Reshaping a minibinder against an ABC transporter domain-containing protein

A tryptophan at the very end of the target chain offered the largest aromatic side chain in the site, near a helical surface bearing phenylalanine, methionine and arginine. The target was an ABC transporter domain-containing protein from Euteleostomi, possibly a single domain of it, and the binder was a 91-residue minibinder. All structures and outcomes here were predicted by a model, not measured, and real binding may differ.

Target sequence: MGELTPVNGIRHAHRNLKIGYFSQHHVDQLDLNVCSIELLLNKFPGRNEEEYRHQLGGYGITGELATRPVASLSGGQKSRVAFAQMTMPW

Starting binder: DRLLRFILRWLRRQLYRRGRYRRYRRLRRALREVPEHSEDPMFQAAFVLYYAAEEEEDPELRRVLKRAALLAPALGGGGNGPEVAALLAAQ

Predicted structure:
Amino acid sequence: MGELTPVNGIRHAHRNLKIGYFSQHHVDQLDLNVCSIELLLNKFPGRNEEEYRHQLGGYGITGELATRPVASLSGGQKSRVAFAQMTMPW
Amino acid sequence: DRLLRFILRWLRRQLYRRGRYRRYRRLRRALREVPEHSEDPMFQAAFVLYYAAEEEEDPELRRVLKRAALLAPALGGGGNGPEVAALLAAQ
């Protein structure tokens, strides 16, 4: 697992290399065995299913895509789930 | 890719309007230097913009960058993405 704590050069170069590294890191952290709604519920508990579906729907993860295992999603769909998770507090 | 070009055009407008030409040029360079690592073209835009927004200390500029970070996946989304993108871009 990649560390989010920067090595000495990373804070200086983060506008290019760090951002690419972090996007890979976020996708790699997804639990492939659960669905996207369950991912959000586990990380941000206390909301109803409709709220999680609304968040995912804004990134194109709608209908049955939100309930299938993350492992069955395409790479692009996985990236959208990761981004939905990252932006949930926004 | 046409989604990336749309986001760059929108960003240029927002940042030039605010006199932030250097910020735009740095973001443009970052957006063009990451794409080989992404299977989804808007993935590169969204993550670049997410990180830029998280680091931005100016609240007005942070809001601009957050809106840009949300536009990328909305433009490429299946469901209501295009409608969300239109709403975000109109702001």

Initially, F43, A46, F47 and Y50 on binder helix 3 covered the target helix bearing S79, F83, M86 and T87. K66, A69 and L70 on binder helix 4 surrounded target W90, which also hydrogen-bonded to binder E54. D40, in a binder loop, formed a salt bridge with target R80. Below, residues belong to the binder unless assigned to the target.

The first variant, R32E+Q44E, was a better predicted binder than the start. Position 32, on helix 2, made no lasting contact before or after. On helix 3, E44 gained a hydrogen bond to target S23 that glutamine had lacked, plausibly because a carboxylate is a strong acceptor. The binder shifted, parting V48 from target I19 and Y51 from target H14. Both mutations were carried forward, their separate effects unknown.

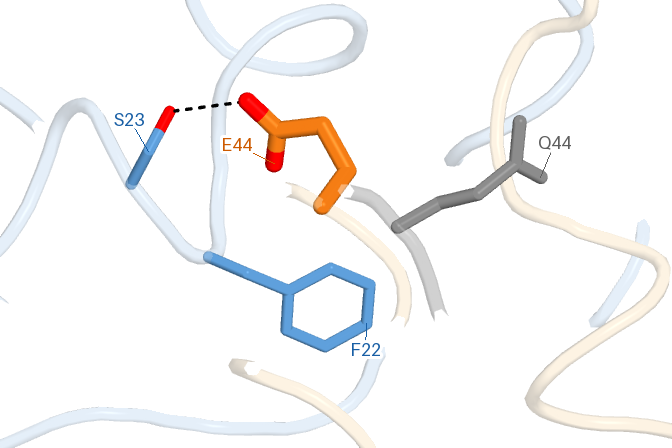
Q44E near target F22 and S23, with the old binder laid onto the new pose, the old side chain gray, the new one orange and target residues blue. Dashes in these pictures mark polar contacts in a single prediction; the description keeps to bonds found in a majority of the models.

E54F made binding far less likely, by the model. It removed the helix 3 hydrogen bond to target W90, and the binder could no longer be placed reliably. Phenylalanine cannot accept that bond as glutamate does, and its ring may have crowded the tryptophan.

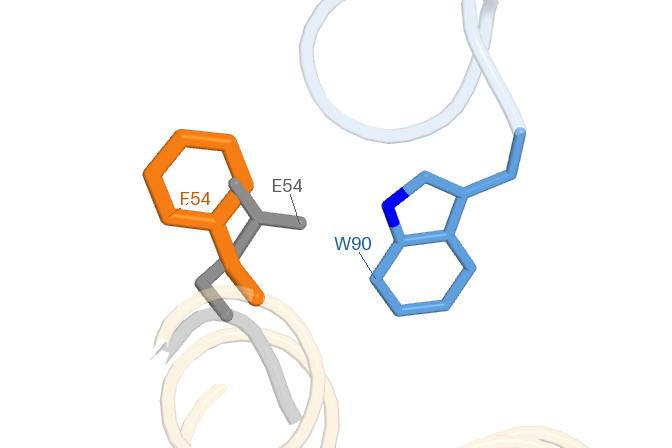
E54F beside target W90, with the variant laid onto the earlier pose.

A46L+A69L was predicted to be very harmful. A46 on helix 3 had rested against target F83, and A69 on helix 4 against target W90. With leucines, no dependable complex emerged, suggesting that at least one position lacked room.

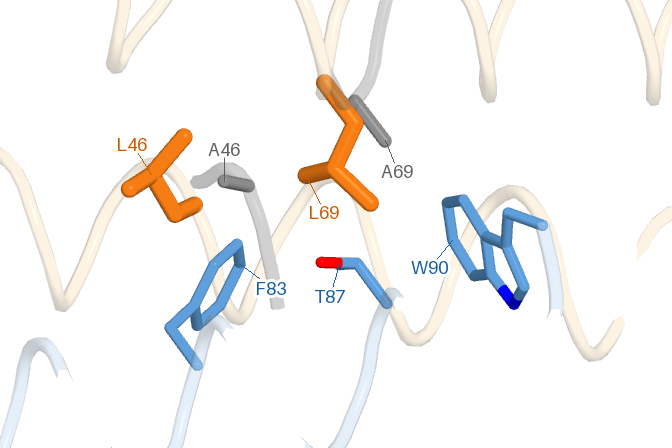
A46L and A69L with target F83, T87 and W90.

A46V alone gave a much poorer predicted binder, whose placement was uncertain. Even this modest enlargement may have been too much against target F83, and valine also suits a helix less well than alanine.

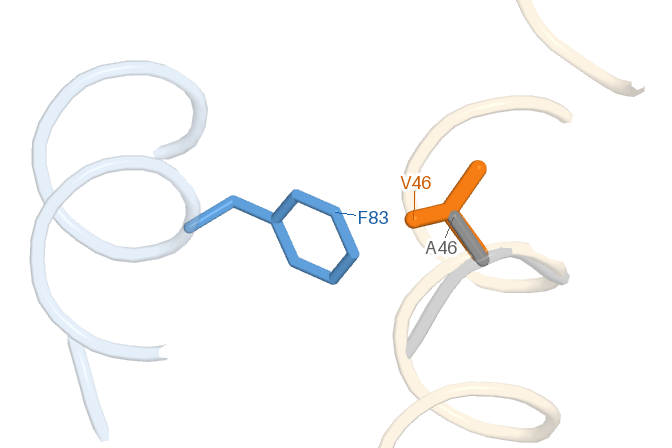
A46V beside target F83, with the variant laid onto the earlier pose.

With E32D+V48N, the model judged binding less likely. Position 32 stayed off the target, while N48 on helix 3 touched target F22 as valine had. The binder moved, bringing P35 against target G20 and P73 against target F83. A polar amide may be an inferior partner for the phenyl ring, although V48N was not tested alone.

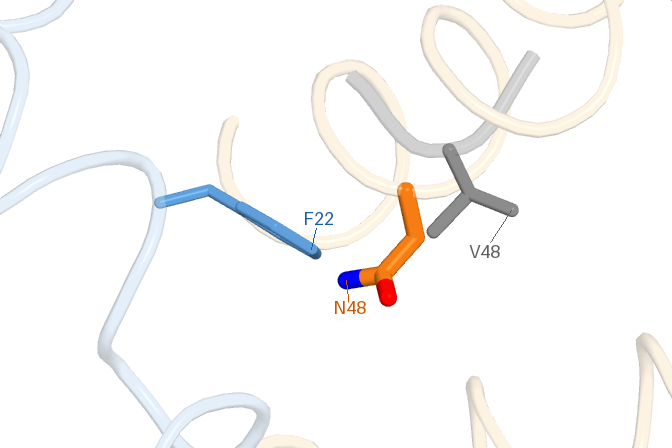
V48N next to target F22.

E33D+E54G was predicted to be harmful. On helix 2, D33 grazed target I19 where E33 had made no regular contact. G54 gave up the hydrogen bond to target W90, and A53 also left that ring as the pose changed. These losses, or glycine's tendency to loosen helices, could account for the result.

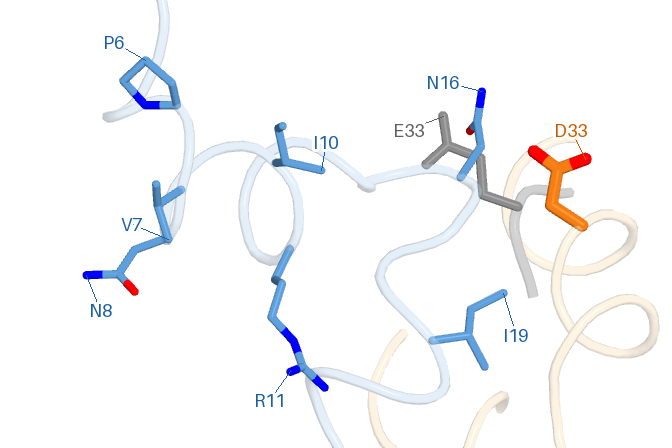
E33D with nearby target residues, including I10, N16 and I19.

K66Y was far less likely to bind, by the model. The lysine on helix 4 had lain against target W90, whereas the tyrosine variant found no convincing arrangement. A flexible chain can follow an indole face in a way that a rigid ring perhaps could not here.

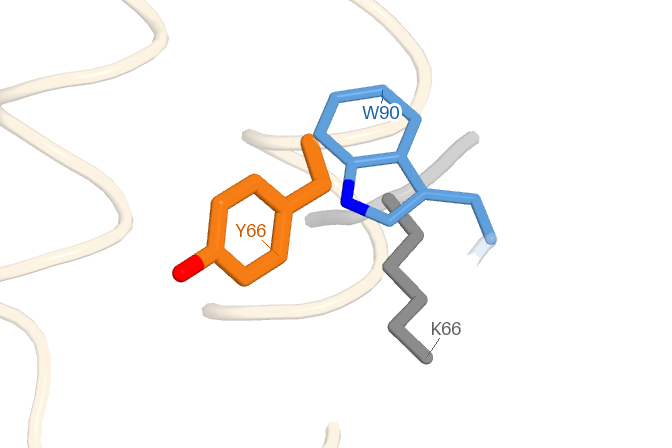
K66Y beside target W90.

E32W+F47T produced a much poorer predicted binder, with no trustworthy pose. Position 32 had been outside the interface, but F47 had nestled among target F22, S23, H26, F83 and M86. Replacing that central ring with a small polar residue was the likelier cause, though the pairing left this unproven.

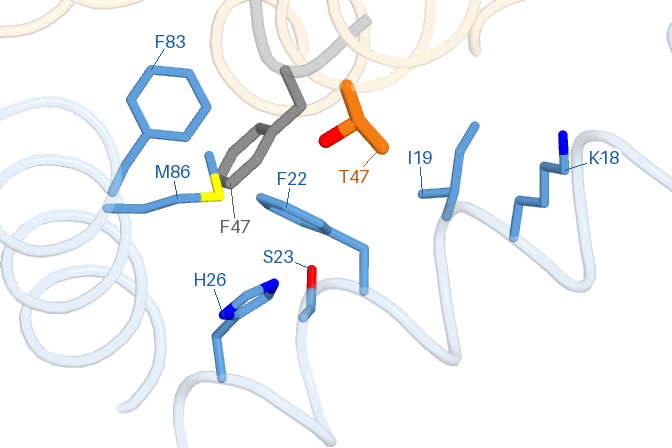
F47T among target residues including F22, S23, H26, F83 and M86.

E33V+F43Y was predicted to be harmless but no improvement, and was not kept. Position 33 remained free of the target. Y43 preserved the contacts with target R80 and F83 and exchanged target S79 for Y59. In the shifted complex, A53 lost target W90 and L70 lost target T87, apparently at little net cost.

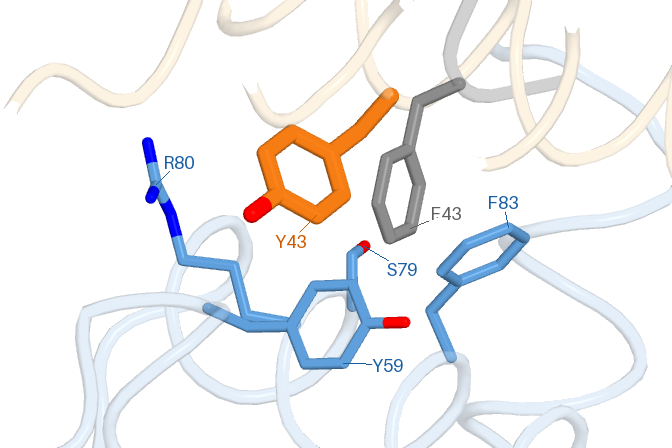
F43Y with target Y59, S79, R80 and F83.

The model found E32R+E44W less likely to bind. The restored R32 did not engage the target, while W44 traded the hydrogen bond to target S23 for packing against target I19. The binder moved, adding contacts of V48 with target I19 and P73 with target F83. The extra hydrophobic contact seemingly did not make up for the lost glutamates.

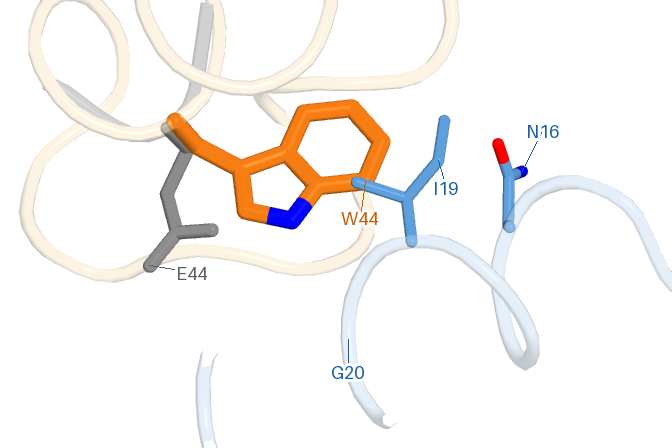
E44W near target N16, I19 and G20, with the old binder laid onto the new pose.

H37Y+D40W was very harmful in the prediction. Of these loop residues, H37 had lacked a stable partner, while D40 had paired with target R80. The variant could not be positioned with confidence, possibly because tryptophan cannot replace that charge pair.

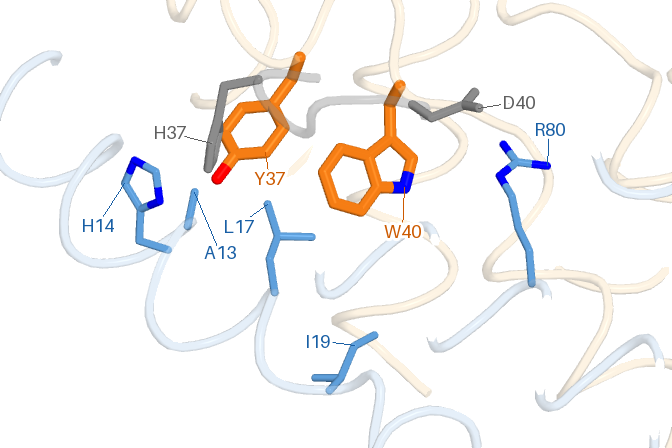
H37Y and D40W with target A13, H14, L17, I19 and R80.

Y51D was more likely to bind, by the model, and became the best design so far. The helix 3 tyrosine had leaned on target F22 and H26 and hydrogen-bonded to the histidine. Aspartate kept only the hydrogen bond, and its shorter reach may have let the helix settle differently: the pose changed and F47 gained target S79. The bond from E54 to target W90 disappeared, so it was dispensable in this arrangement.

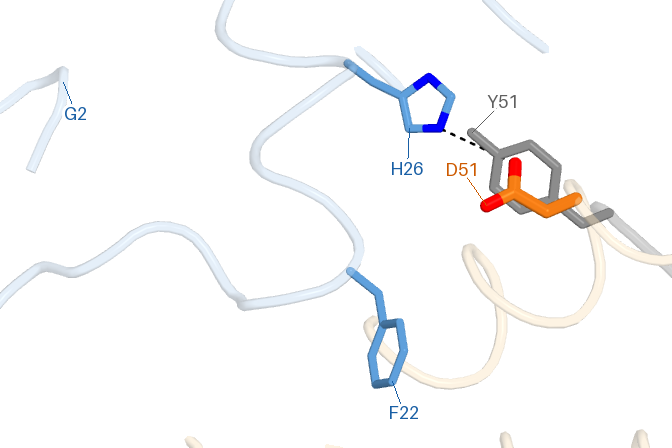
Y51D with target G2, F22 and H26.

Adding F43M+A46G gave a better predicted binder, and both mutations were retained. F43 had by then contacted target Y59, S79, R80 and F83, of which methionine kept R80 and F83. G46 only brushed target F83, where alanine had packed. The thinner contacts did not explain the gain, although a flexible side chain and a missing methyl may have eased crowding.

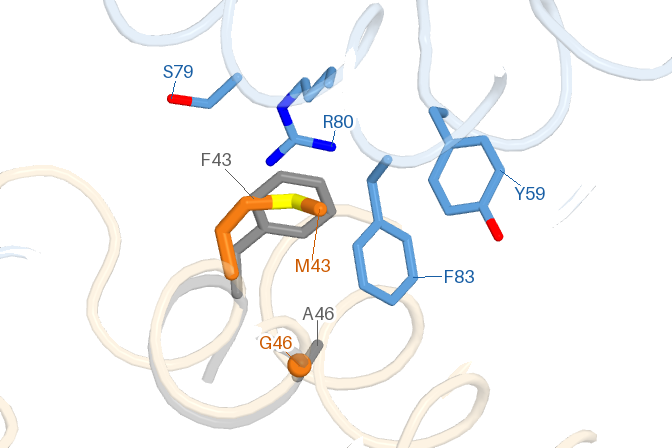
F43M and A46G with target Y59, S79, R80 and F83.

V34L+A53L was less likely to bind than this new best design, by the model. Loop residue 34 still met target F22, and residue 53 on helix 3 still met target W90, but Y50 lost target T87. The larger side chains found no new partners and may have disturbed the neighbouring fit.

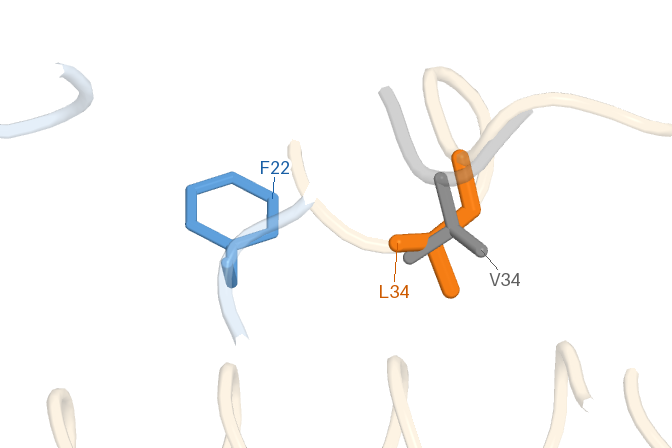
V34L next to target F22.

A53Q+L70H was predicted to do great harm. Q53 maintained alanine's contact with target W90. However, where L70 had sat against target T87 and W90, histidine merely skimmed target Y59 and W90. Weaker hydrophobic packing from helix 4 was a plausible cause, though Q53 may have contributed.

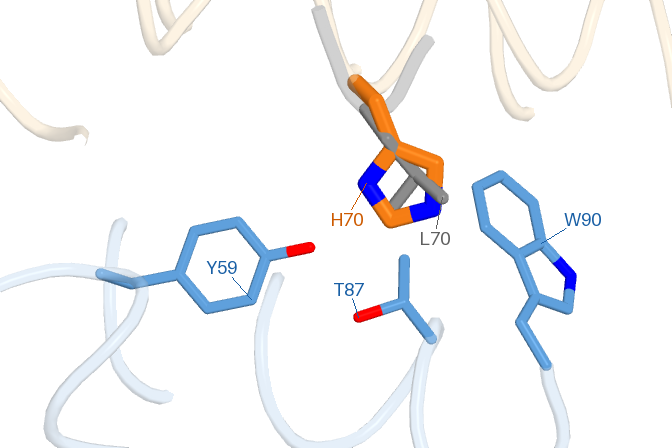
L70H with target Y59, T87 and W90.

G46L+E54D yielded a far poorer predicted binder. L46 packed against target F83 more fully than glycine, D54 lost glutamate's faint touch on target W90, and P73 moved from target F83 to Y59. Given the A46V result, excess bulk at position 46 was the more likely explanation.

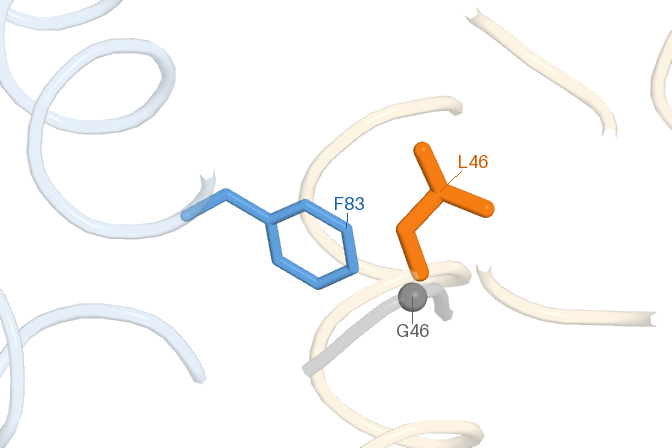
G46L beside target F83.

L70Q lowered the modelled likelihood of binding. Glutamine stayed against target W90 but lost target T87, and the binder shifted so that P73 reached target Y59. Leucine's branched, nonpolar end probably fitted between the threonine and tryptophan better than an amide did.

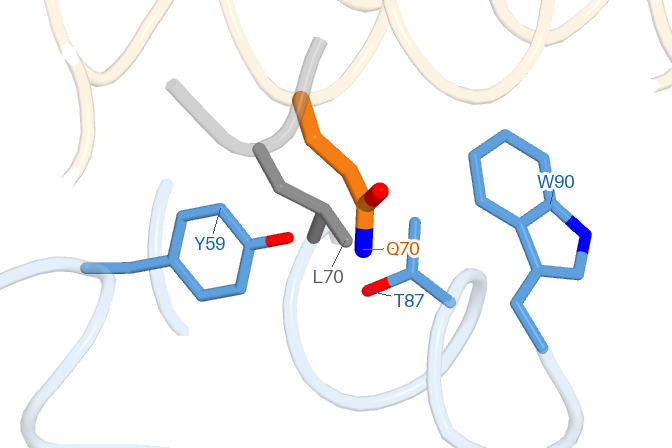
L70Q with target Y59, T87 and W90.

H37Q+A69S was about as likely to bind as the best design so far, by the model, and was not adopted. Position 37 still had no consistent partner, and serine lay against target W90 as alanine had. Its similarly small size may explain this tolerance.

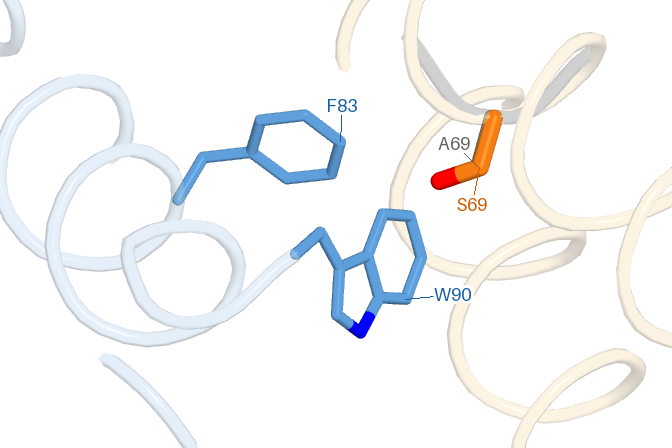
A69S near target F83 and W90, with the old binder laid onto the new pose.

D40E+L70F was a poorer predicted binder. E40 preserved the salt bridge to target R80 and added contact with target G76. F70 kept target W90 but exchanged target T87 for Y59. Every replacement of L70 had thus lost the threonine, hinting that shape mattered as well as hydrophobicity, although a cost from E40 could not be excluded.

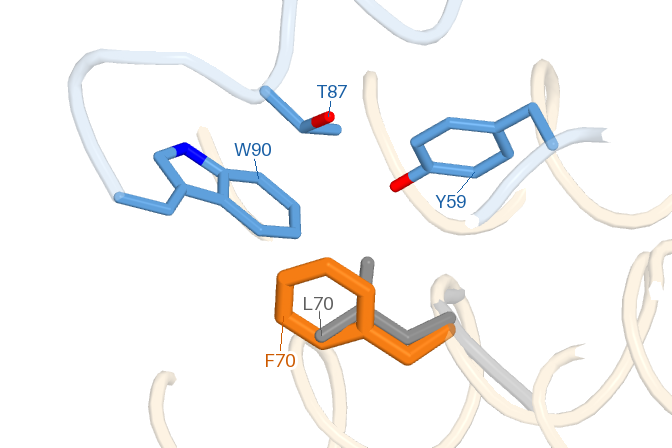
L70F near target Y59, T87 and W90, with the old binder laid onto the new pose.

The best design overall carried R32E+F43M+Q44E+A46G+Y51D. It was a far better predicted binder than the start, and its interface was modelled with confidence.

Final binder: DRLLRFILRWLRRQLYRRGRYRRYRRLRRALEEVPEHSEDPMMEAGFVLYDAAEEEEDPELRRVLKRAALLAPALGGGGNGPEVAALLAAQ

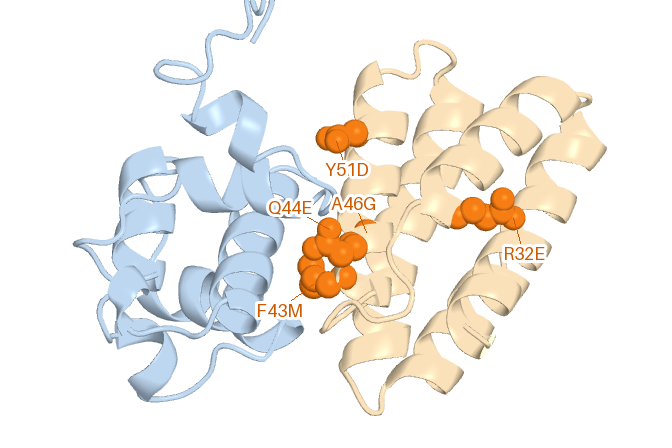
The final complex, with the target pale blue, the binder pale orange and side chains that differ from the start as orange spheres.

For this target, the predictions favored an aromatic core on helix 3, with F47 spanning target F22, H26, F83 and M86, and Y50 covering target M86, T87 and W90. Around it they favored acidic residues with specific partners: D40 for target R80, E44 for the target S23 side chain and the backbone of F22 and S23, and a short aspartate at 51 near target H26. Nonpolar V34 and V48 lay against target F22, while target F83 was best served by flexible M43 together with minimal G46. Target W90 was best enclosed by K66, L70 and small residues at 53 and 69.

The predictions argued against anything larger than alanine at 46, the aromatic replacements tried at 54 and 66, and exchanging L70. With less certainty, because the mutations came in pairs, they also disfavored removing the ring at 47 or the charges at 40 and 44. Added bulk generally fared poorly, and the favored changes kept or reduced side-chain size.